The target was a DSBA-like thioredoxin domain-containing protein from Gemmatimonadota, possibly a single domain of it.

Target sequence: MTDPHLTVHFDFVDPLSLLIAEVLRRVDGADLDAVRWQPFEIRPPPMPLTTLDDPELEERWRTARAEAAALGIAFRPPLLVPWTRKAHELVLHARASRLDRQLRDRLFAAHLLEGEDIGRVDVLVDIAHSVGLDRTEAKAVLDVDRYEAEIAELRAAALADGVRAVPTVTRGEKRLEGFHNAAALRTFLDT

Starting minibinder sequence: MSDDDDSDEEKKKKKKEIKKLKKELEKAGSAEAKLILEYYKNFDLYDLKDVIISFKYVLEEEKKK

Here is the predicted structure of the unmutated complex.
Amino acid sequence: MTDPHLTVHFDFVDPLSLLIAEVLRRVDGADLDAVRWQPFEIRPPPMPLTTLDDPELEERWRTARAEAAALGIAFRPPLLVPWTRKAHELVLHARASRLDRQLRDRLFAAHLLEGEDIGRVDVLVDIAHSVGLDRTEAKAVLDVDRYEAEIAELRAAALADGVRAVPTVTRGEKRLEGFHNAAALRTFLDT
Amino acid sequence: MSDDDDSDEEKKKKKKEIKKLKKELEKAGSAEAKLILEYYKNFDLYDLKDVIISFKYVLEEEKKK
């Protein structure tokens, strides 16, 4: 079997990455667990933290809100744009329990739709518990940064493949850079 | 519980360093220093290593001025 995986390069602070997930959920017959979600930190530590007042984020959020409205989604992010390293580590931790998709969906919603700061350890542990992960194990993963090197390696691999921004969707040699609208993504999935 | 004791000692050491860095940021008084102090006003809610990295970054940028 040589079917290429659908791969989504994403970050949790990126509203367009959330819109990829939402459109995929609405595709009839989609095997959501077959989609490969690869972490790609927009601002990996120690890059300086920022807020949504940053002018460099203005156009992205304008685009995201317009497309979200068409999907019935209202974004409610916090002003603080946190590092997402630890959120990505928890998703890698969740793979062993097959809770990675549920945790990813919950992290997206918590941050972008409900205004929670996913840079906070207590928030991350509560979210992990809410999808069925053990609080003590989740806390331990974050305390020692168990998956830090793996997250960095996944980003480096994406850069080596020519990925420069999120979201980027690939299948085999085909690539869709960015999220333009739901129709563009659906067309990509059909080709 | 010895793991808890070791963690408490390392946490105490990091909190001491954070309080030192806060004083330096308060003395700097720049817009960037004020912003990062507001970000981490409740620093206990974050990984203290990350707070230290962020505070040091801002102070290093101040030295370049």
């Amino acid at each position: 079997m040589t079917d290429p995986h659908l791969t989504v390069h994403f970050d949790f602070v990126d509203p367009l990455s959330l819109l990829i997930a939402e459109v995929l959920r609405r595709v009839d017959g989609a095997d959501l667990d077959a989609v490969r979600w690869q972490p790609f930190e927009i601002r990996p530590p120690p890059m300086p933290l920022t807020t949504l007042d940053d002018p460099e984020l203005e156009e992205r959020w304008r685009t995201a809100r317009a497309e979200a409205a068409a999907l019935g989604i209202a974004f409610r992010p916090p002003l603080l744009v946190p590092w997402t390293r630890k959120a990505h580590e928890l998703v890698l931790h969740a793979r062993a329990s097959r809770l990675d998709r549920q945790l990813r969906d919950r992290l997206f919603a918590a941050h972008l739709l409900e205004g929670e700061d996913i840079g906070r350890v207590d928030v991350l542990v509560d979210i992990a518990h809410s999808v069925g992960l053990d609080r003590t194990e989740a806390k331990a993963v974050l305390d020692v940064d168990r998956y830090e090197a793996e997250i960095a390696e996944l980003r480096a691999a994406a850069l080596a493949d020519g990925v420069r921004a999120v979201p980027t969707v690939t299948r085999g040699e085909k690539r869709l850079e960015g999220f333009h609208n739901a129709a563009a993504l659906r067309t990509f999935l059909d080709t | 519980m010895s793991d808890d004791d070791d963690s408490d000692e390392e946490k105490k050491k990091k909190k001491k360093e954070i309080k030192k860095l806060k004083k330096e940021l308060e003395k700097a008084g720049s817009a960037e220093a004020k912003l990062i102090l507001e970000y981490y006003k409740n620093f206990d809610l974050y990984d203290l290593k990350d707070v230290i990295i962020s505070f040091k970054y801002v102070l290093e940028e101040e030295k370049k001025k």

All structures and binding outcomes described here were predicted by a model rather than measured.

The first step combined L45K and D50E in the binder. L45, in a loop, lay against target R120 and formed a backbone hydrogen bond with V121, while D50, in helix 3, rested on target W83. The pair was predicted to improve binding, and this design became the baseline. These contacts persisted, and K45 also reached target D122. A positive charge near that acid may have helped, as may the longer side chain at 50.

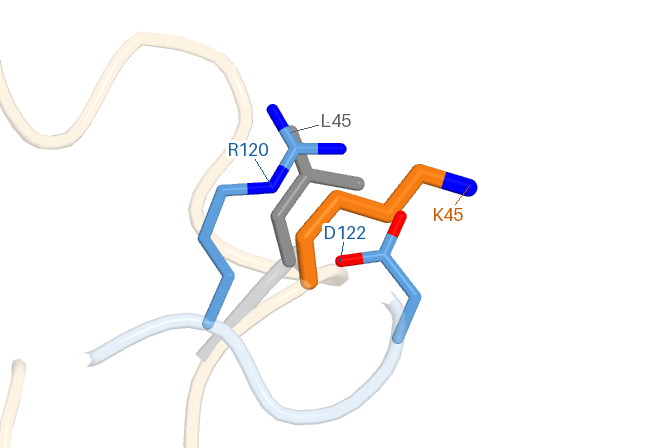
L45K beside target R120 and D122, with the old side chain gray, the new one orange and target residues blue. In every panel, a dashed line is a polar contact in that particular model; some don't hold up in repeat predictions, and the text doesn't count them.

K45E then reversed the charge of the lysine lying against target R120 and D122. Predicted binding was much weaker, and the baseline was kept. The model could not place the binder reliably, plausibly because repulsion from D122 outweighed any attraction to R120.

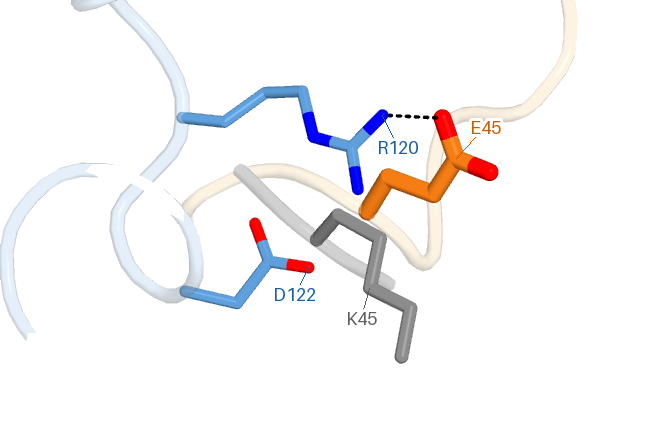
K45E with target R120 and D122.

D3L and Y39R were made together. Binder D3 had no stable target contact, whereas Y39, in helix 2, touched target L49, L80 and D117 and hydrogen-bonded to D117. The result was a far poorer predicted binder and was discarded. No dependable pose emerged. Losing an aromatic ring from a partly hydrophobic site was the likelier cause, though it was not isolated.

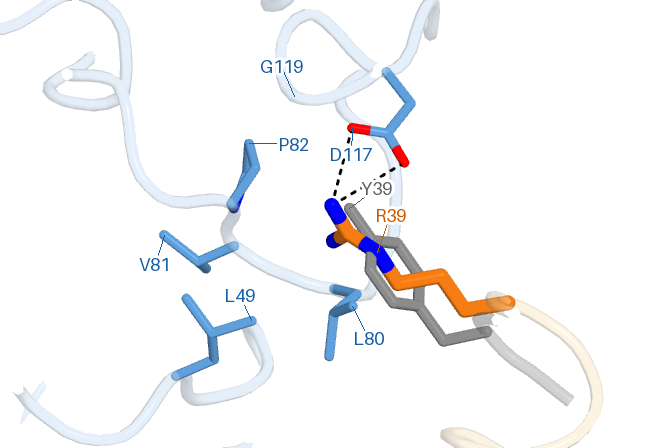
Y39R with target L49, L80 and D117.

The next step paired Y40L with E50D. Binder Y40, in helix 2, rested on target L49, and E50 on target W83. By the model, this design was much less likely to bind, and it was dropped. Both new residues kept those partners, but the binder shifted: its Y39 lost target D117 and its I53 lost W83, despite new contacts from I36 to target L49 and Y39 to target T51. The shorter side chains may have seated the helices differently.

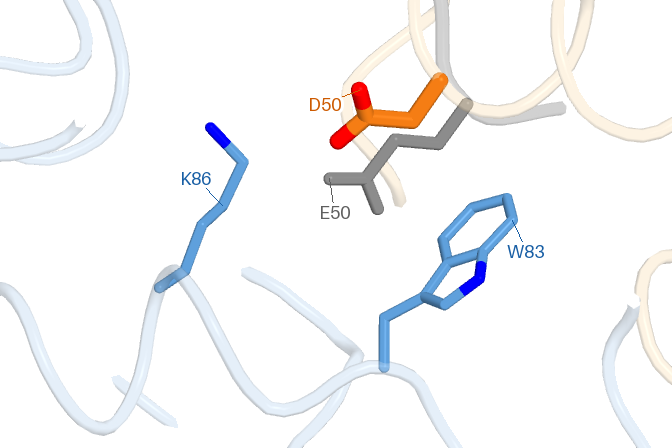
E50D with target W83 and K86.

D47E lengthened a binder loop residue that formed a salt bridge with target K86 and sat close to the like charge of target D145. The predicted effect was strongly negative, so D47 stayed. The binding arrangement became uncertain. Since the charge was unchanged, the extra methylene may have misaligned the carboxylate with K86 or pushed it toward D145.

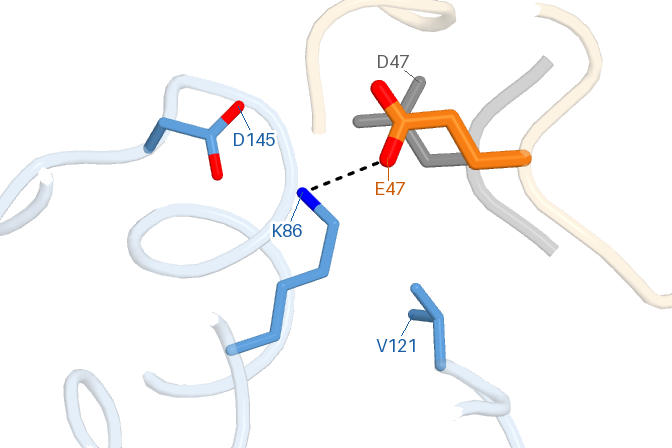
D47E with target K86, V121 and D145.

Y40W and E50N altered the binder residues lying against target L49 and W83, respectively. Together they were predicted to impair binding severely, and neither was retained. With no trustworthy pose, the cause remained open: a bulkier ring at 40, a shorter, neutral side chain at 50, or both.

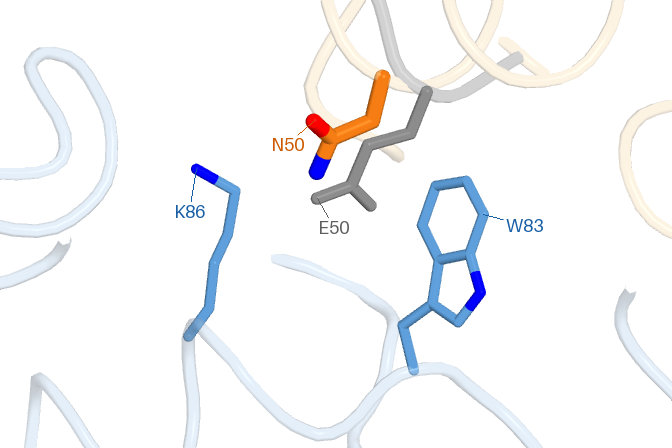
E50N with target W83 and K86.

S54Q replaced a serine in binder helix 3 that only grazed target L49 and W83. Predicted binding was stronger, and the replacement entered the baseline. Q54 lay against target L49 and hydrogen-bonded to the backbone of target M47 and L49. Glutamine apparently had the length to bring an amide to main-chain groups beyond the reach of serine.

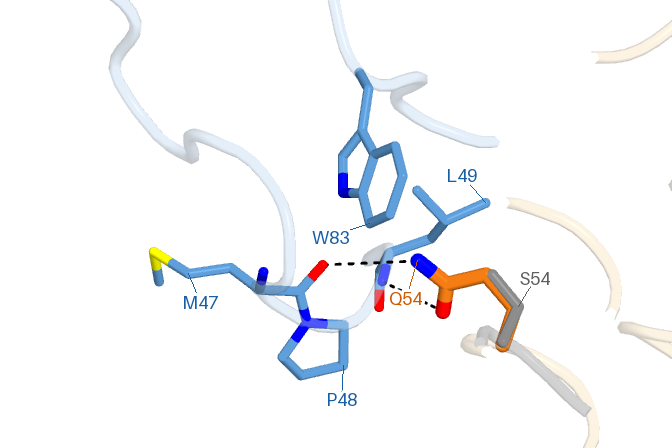
S54Q with target M47, P48, L49 and W83.

M1P was then combined with E50D. Binder M1 had no lasting target contact, and E50 touched target W83. This design was a poorer predicted binder and was set aside. P1 made no stable contact and D50 still touched W83, but Q54 lost its hydrogen bond to target L49, and binder K49 neared the like charge of target K86. These changes may have outweighed a new salt bridge from K45 to target D122 and a contact from L35 to target T51.

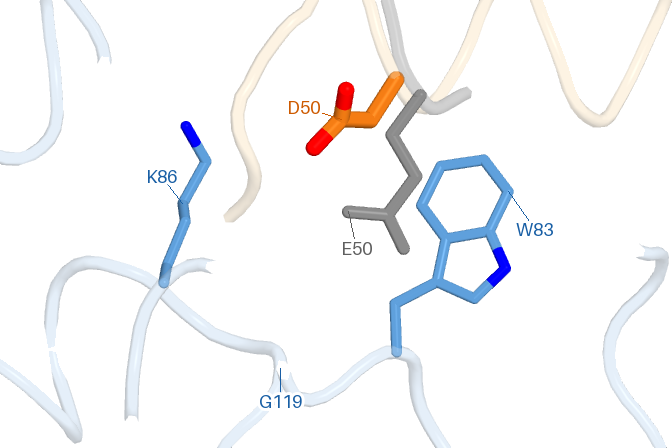
E50D with target W83, K86 and G119.

Q54G removed the side chain bonded to the backbone of target M47 and L49. The model rated binding much less likely, and Q54 was kept. Glycine made neither hydrogen bond and only brushed target W83, while binder K45 came close to the like charge of target R120. The lost bonds probably mattered, and glycine may also have destabilized the helix.

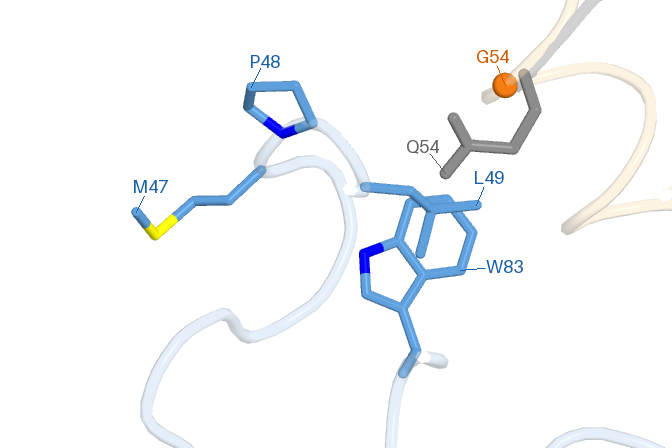
Q54G with target M47, P48, L49 and W83.

S2T and A31K changed binder residues in the N-terminal loop and helix 2, neither in steady contact with the target. Predicted binding was essentially unchanged, and the baseline stood. The new residues also made no stable contacts, which probably explained the indifference.

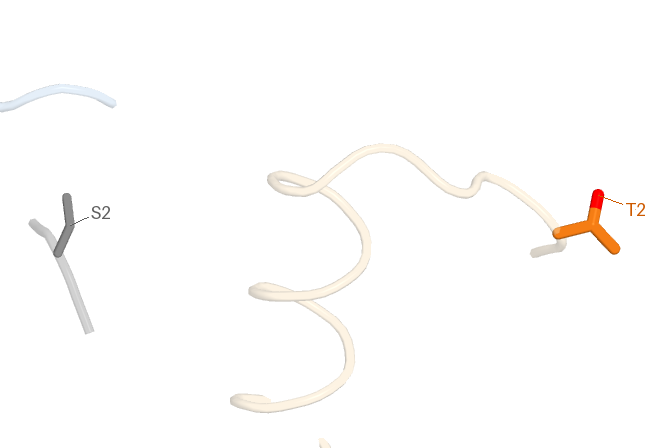
S2T, with the old binder laid onto the new pose and no target residue near enough to draw.

E50D was next made alone, shortening the acid that rested on target W83. It was predicted to impair binding and was not adopted. D50 still touched W83, and Q54 now did too, but Q54 again lost its bond to target L49, and binder K49 again approached target K86. Glutamate thus seemed to hold helix 3 in a better position, suggesting that D50E had contributed to the gain in the first step.

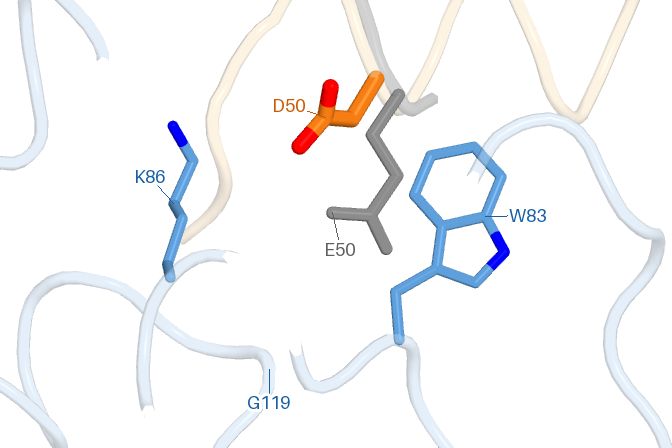
E50D with target W83, K86 and G119.

K49E and E50Q were introduced together in helix 3, where binder K49 lightly touched target D145 and E50 lay on target W83. Predicted binding fell sharply, and both were rejected. E49 had no stable contact, while Q50 kept W83. An acid near D145, or the loss of one near target K86, could have been unfavorable, but the two effects could not be separated.

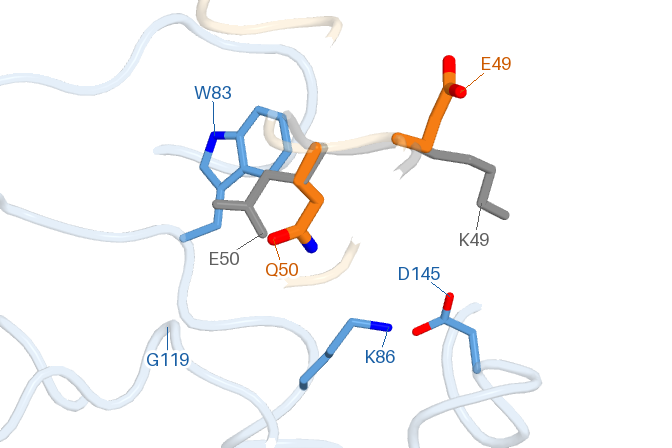
K49E and E50Q with target W83, K86 and D145.

L35F enlarged a residue in binder helix 2 that only skimmed target T51 and L80. The predicted effect was negative, and leucine remained. F35 made fuller contact with both target residues, so the contacts did not explain the decline.

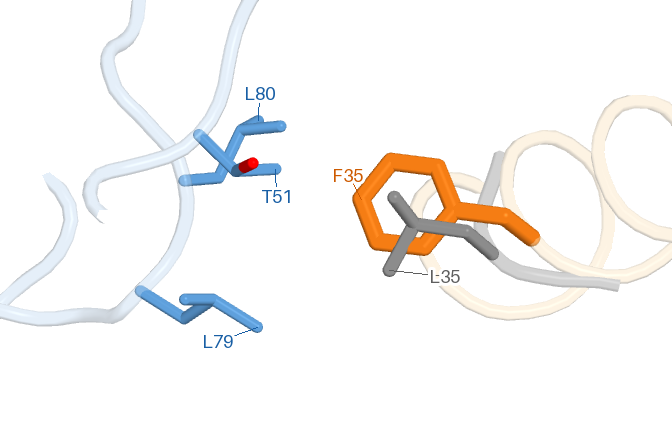
L35F with target T51, L79 and L80.

I53Q placed a polar side chain in binder helix 3 where isoleucine had rested on target W83. The design was far less likely to bind, by the model, and was abandoned. Q53 scarcely reached W83, and Q54 gained contact with that ring while losing both its bonds to the target backbone. A hydrophobic contact at 53 appeared to hold the neighboring glutamine in place.

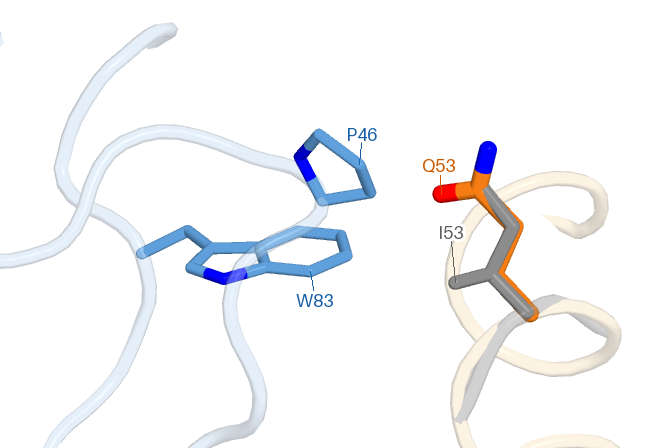
I53Q with target P46 and W83.

Another step joined K45R to I53V. Binder K45 lay against target R120 and D122, and I53 against target W83. The combination was predicted to impair binding greatly and was not carried forward. R45 formed a salt bridge with D122 but sat near the like charge of R120; V53 still touched W83, and Q54 lost its bond to target L49. Either the repulsion or the smaller hydrophobic side chain might have been responsible.

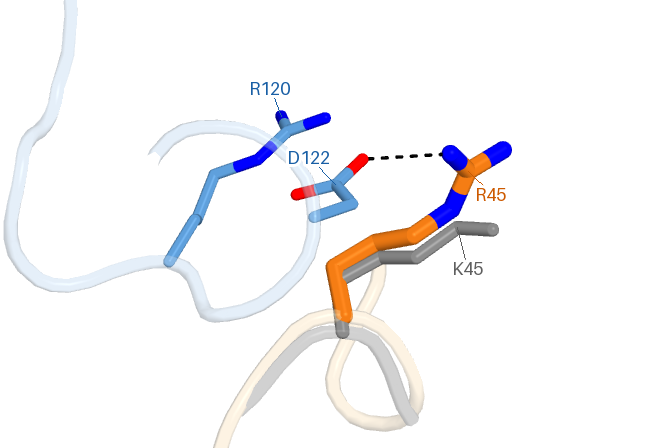
K45R with target R120 and D122.

Y39M replaced the binder tyrosine that touched target L49 and L80 and hydrogen-bonded to target D117. Predicted binding was weaker, so Y39 was retained. Methionine kept only the L80 contact. The site seemed to favor both a broad ring and a hydroxyl, a combination that arginine had also lacked.

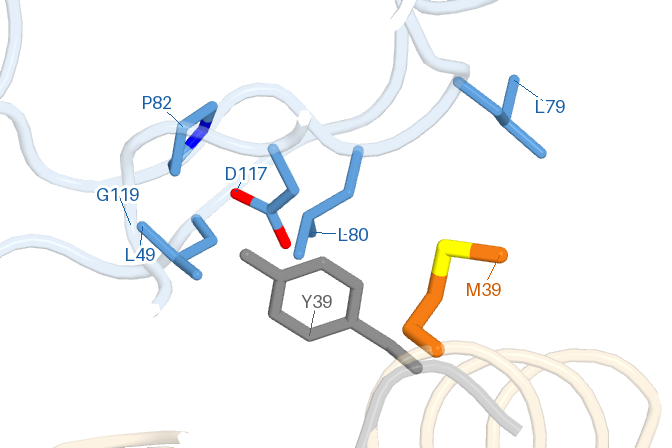
Y39M with target L49, L80 and D117.

D8E lengthened an acid in binder helix 1 that had no consistent target contact. It made no appreciable difference to predicted binding, and the baseline was unchanged. E8 likewise formed no steady contact, as expected of a conservative replacement outside the interface.

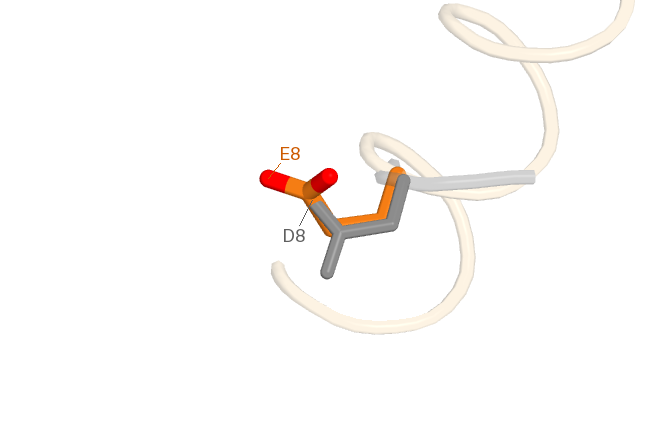
D8E, with no target residue near enough to draw.

Y40F was paired with K45L. Binder Y40 touched target L49, while K45 touched target R120 and D122 and bonded through its backbone to V121. This was a much poorer predicted binder, and the baseline was preserved. F40 kept L49, and L45 kept D122 and the backbone bond but lost R120; Q54 also lost its bond to target M47. The missing hydroxyl, the missing charge or both may have unsettled the fit.

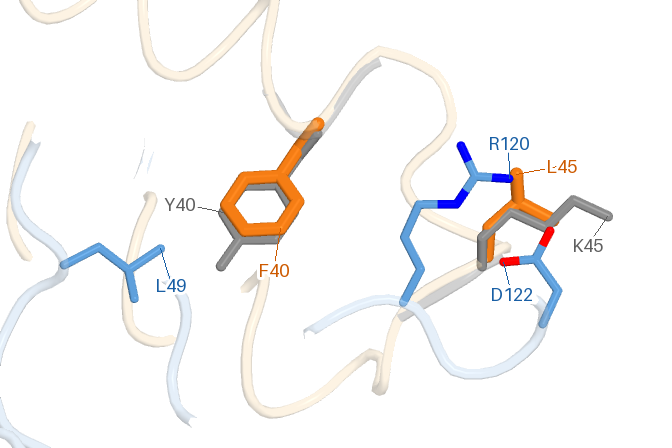
Y40F and K45L with target L49, R120 and D122.

The best design overall carried L45K, D50E and S54Q. Its predicted binding was far stronger than that of the starting design, and its interface was modelled with confidence.

Final sequence: MSDDDDSDEEKKKKKKEIKKLKKELEKAGSAEAKLILEYYKNFDKYDLKEVIIQFKYVLEEEKKK

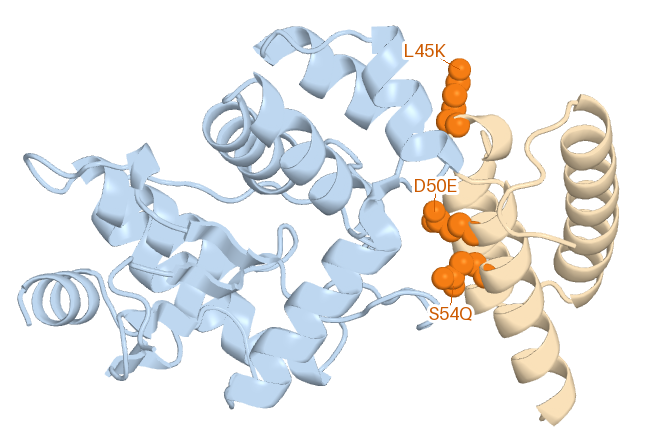
The final complex, with the target pale blue, the binder pale orange and side chains that differ from the start as orange spheres.

Against this target, the predictions favored a binder that combined hydrophobic contact with precisely placed polar groups. In helix 2, they favored tyrosine at 39, spanning target L49, L80 and D117, and at 40, against L49, although 40 was only ever changed alongside another position. In the loop, they favored lysine at 45 beside target D122, with a backbone bond to V121, and a short acid at 47 paired with target K86. In helix 3, they favored glutamate at 50 and isoleucine at 53 against target W83, and glutamine at 54 bonded to the backbone of target M47 and L49. Binder Y46, on target D117, G119 and R120, and Y57, on target P48, completed the interface but were never varied.

The predictions disfavored an acid at 45, a longer acid at 47, a shorter one at 50, polar glutamine at 53, glycine at 54, phenylalanine at 35 and loss of the tyrosine at 39. Replacements confined to positions outside the interface brought no predicted gain.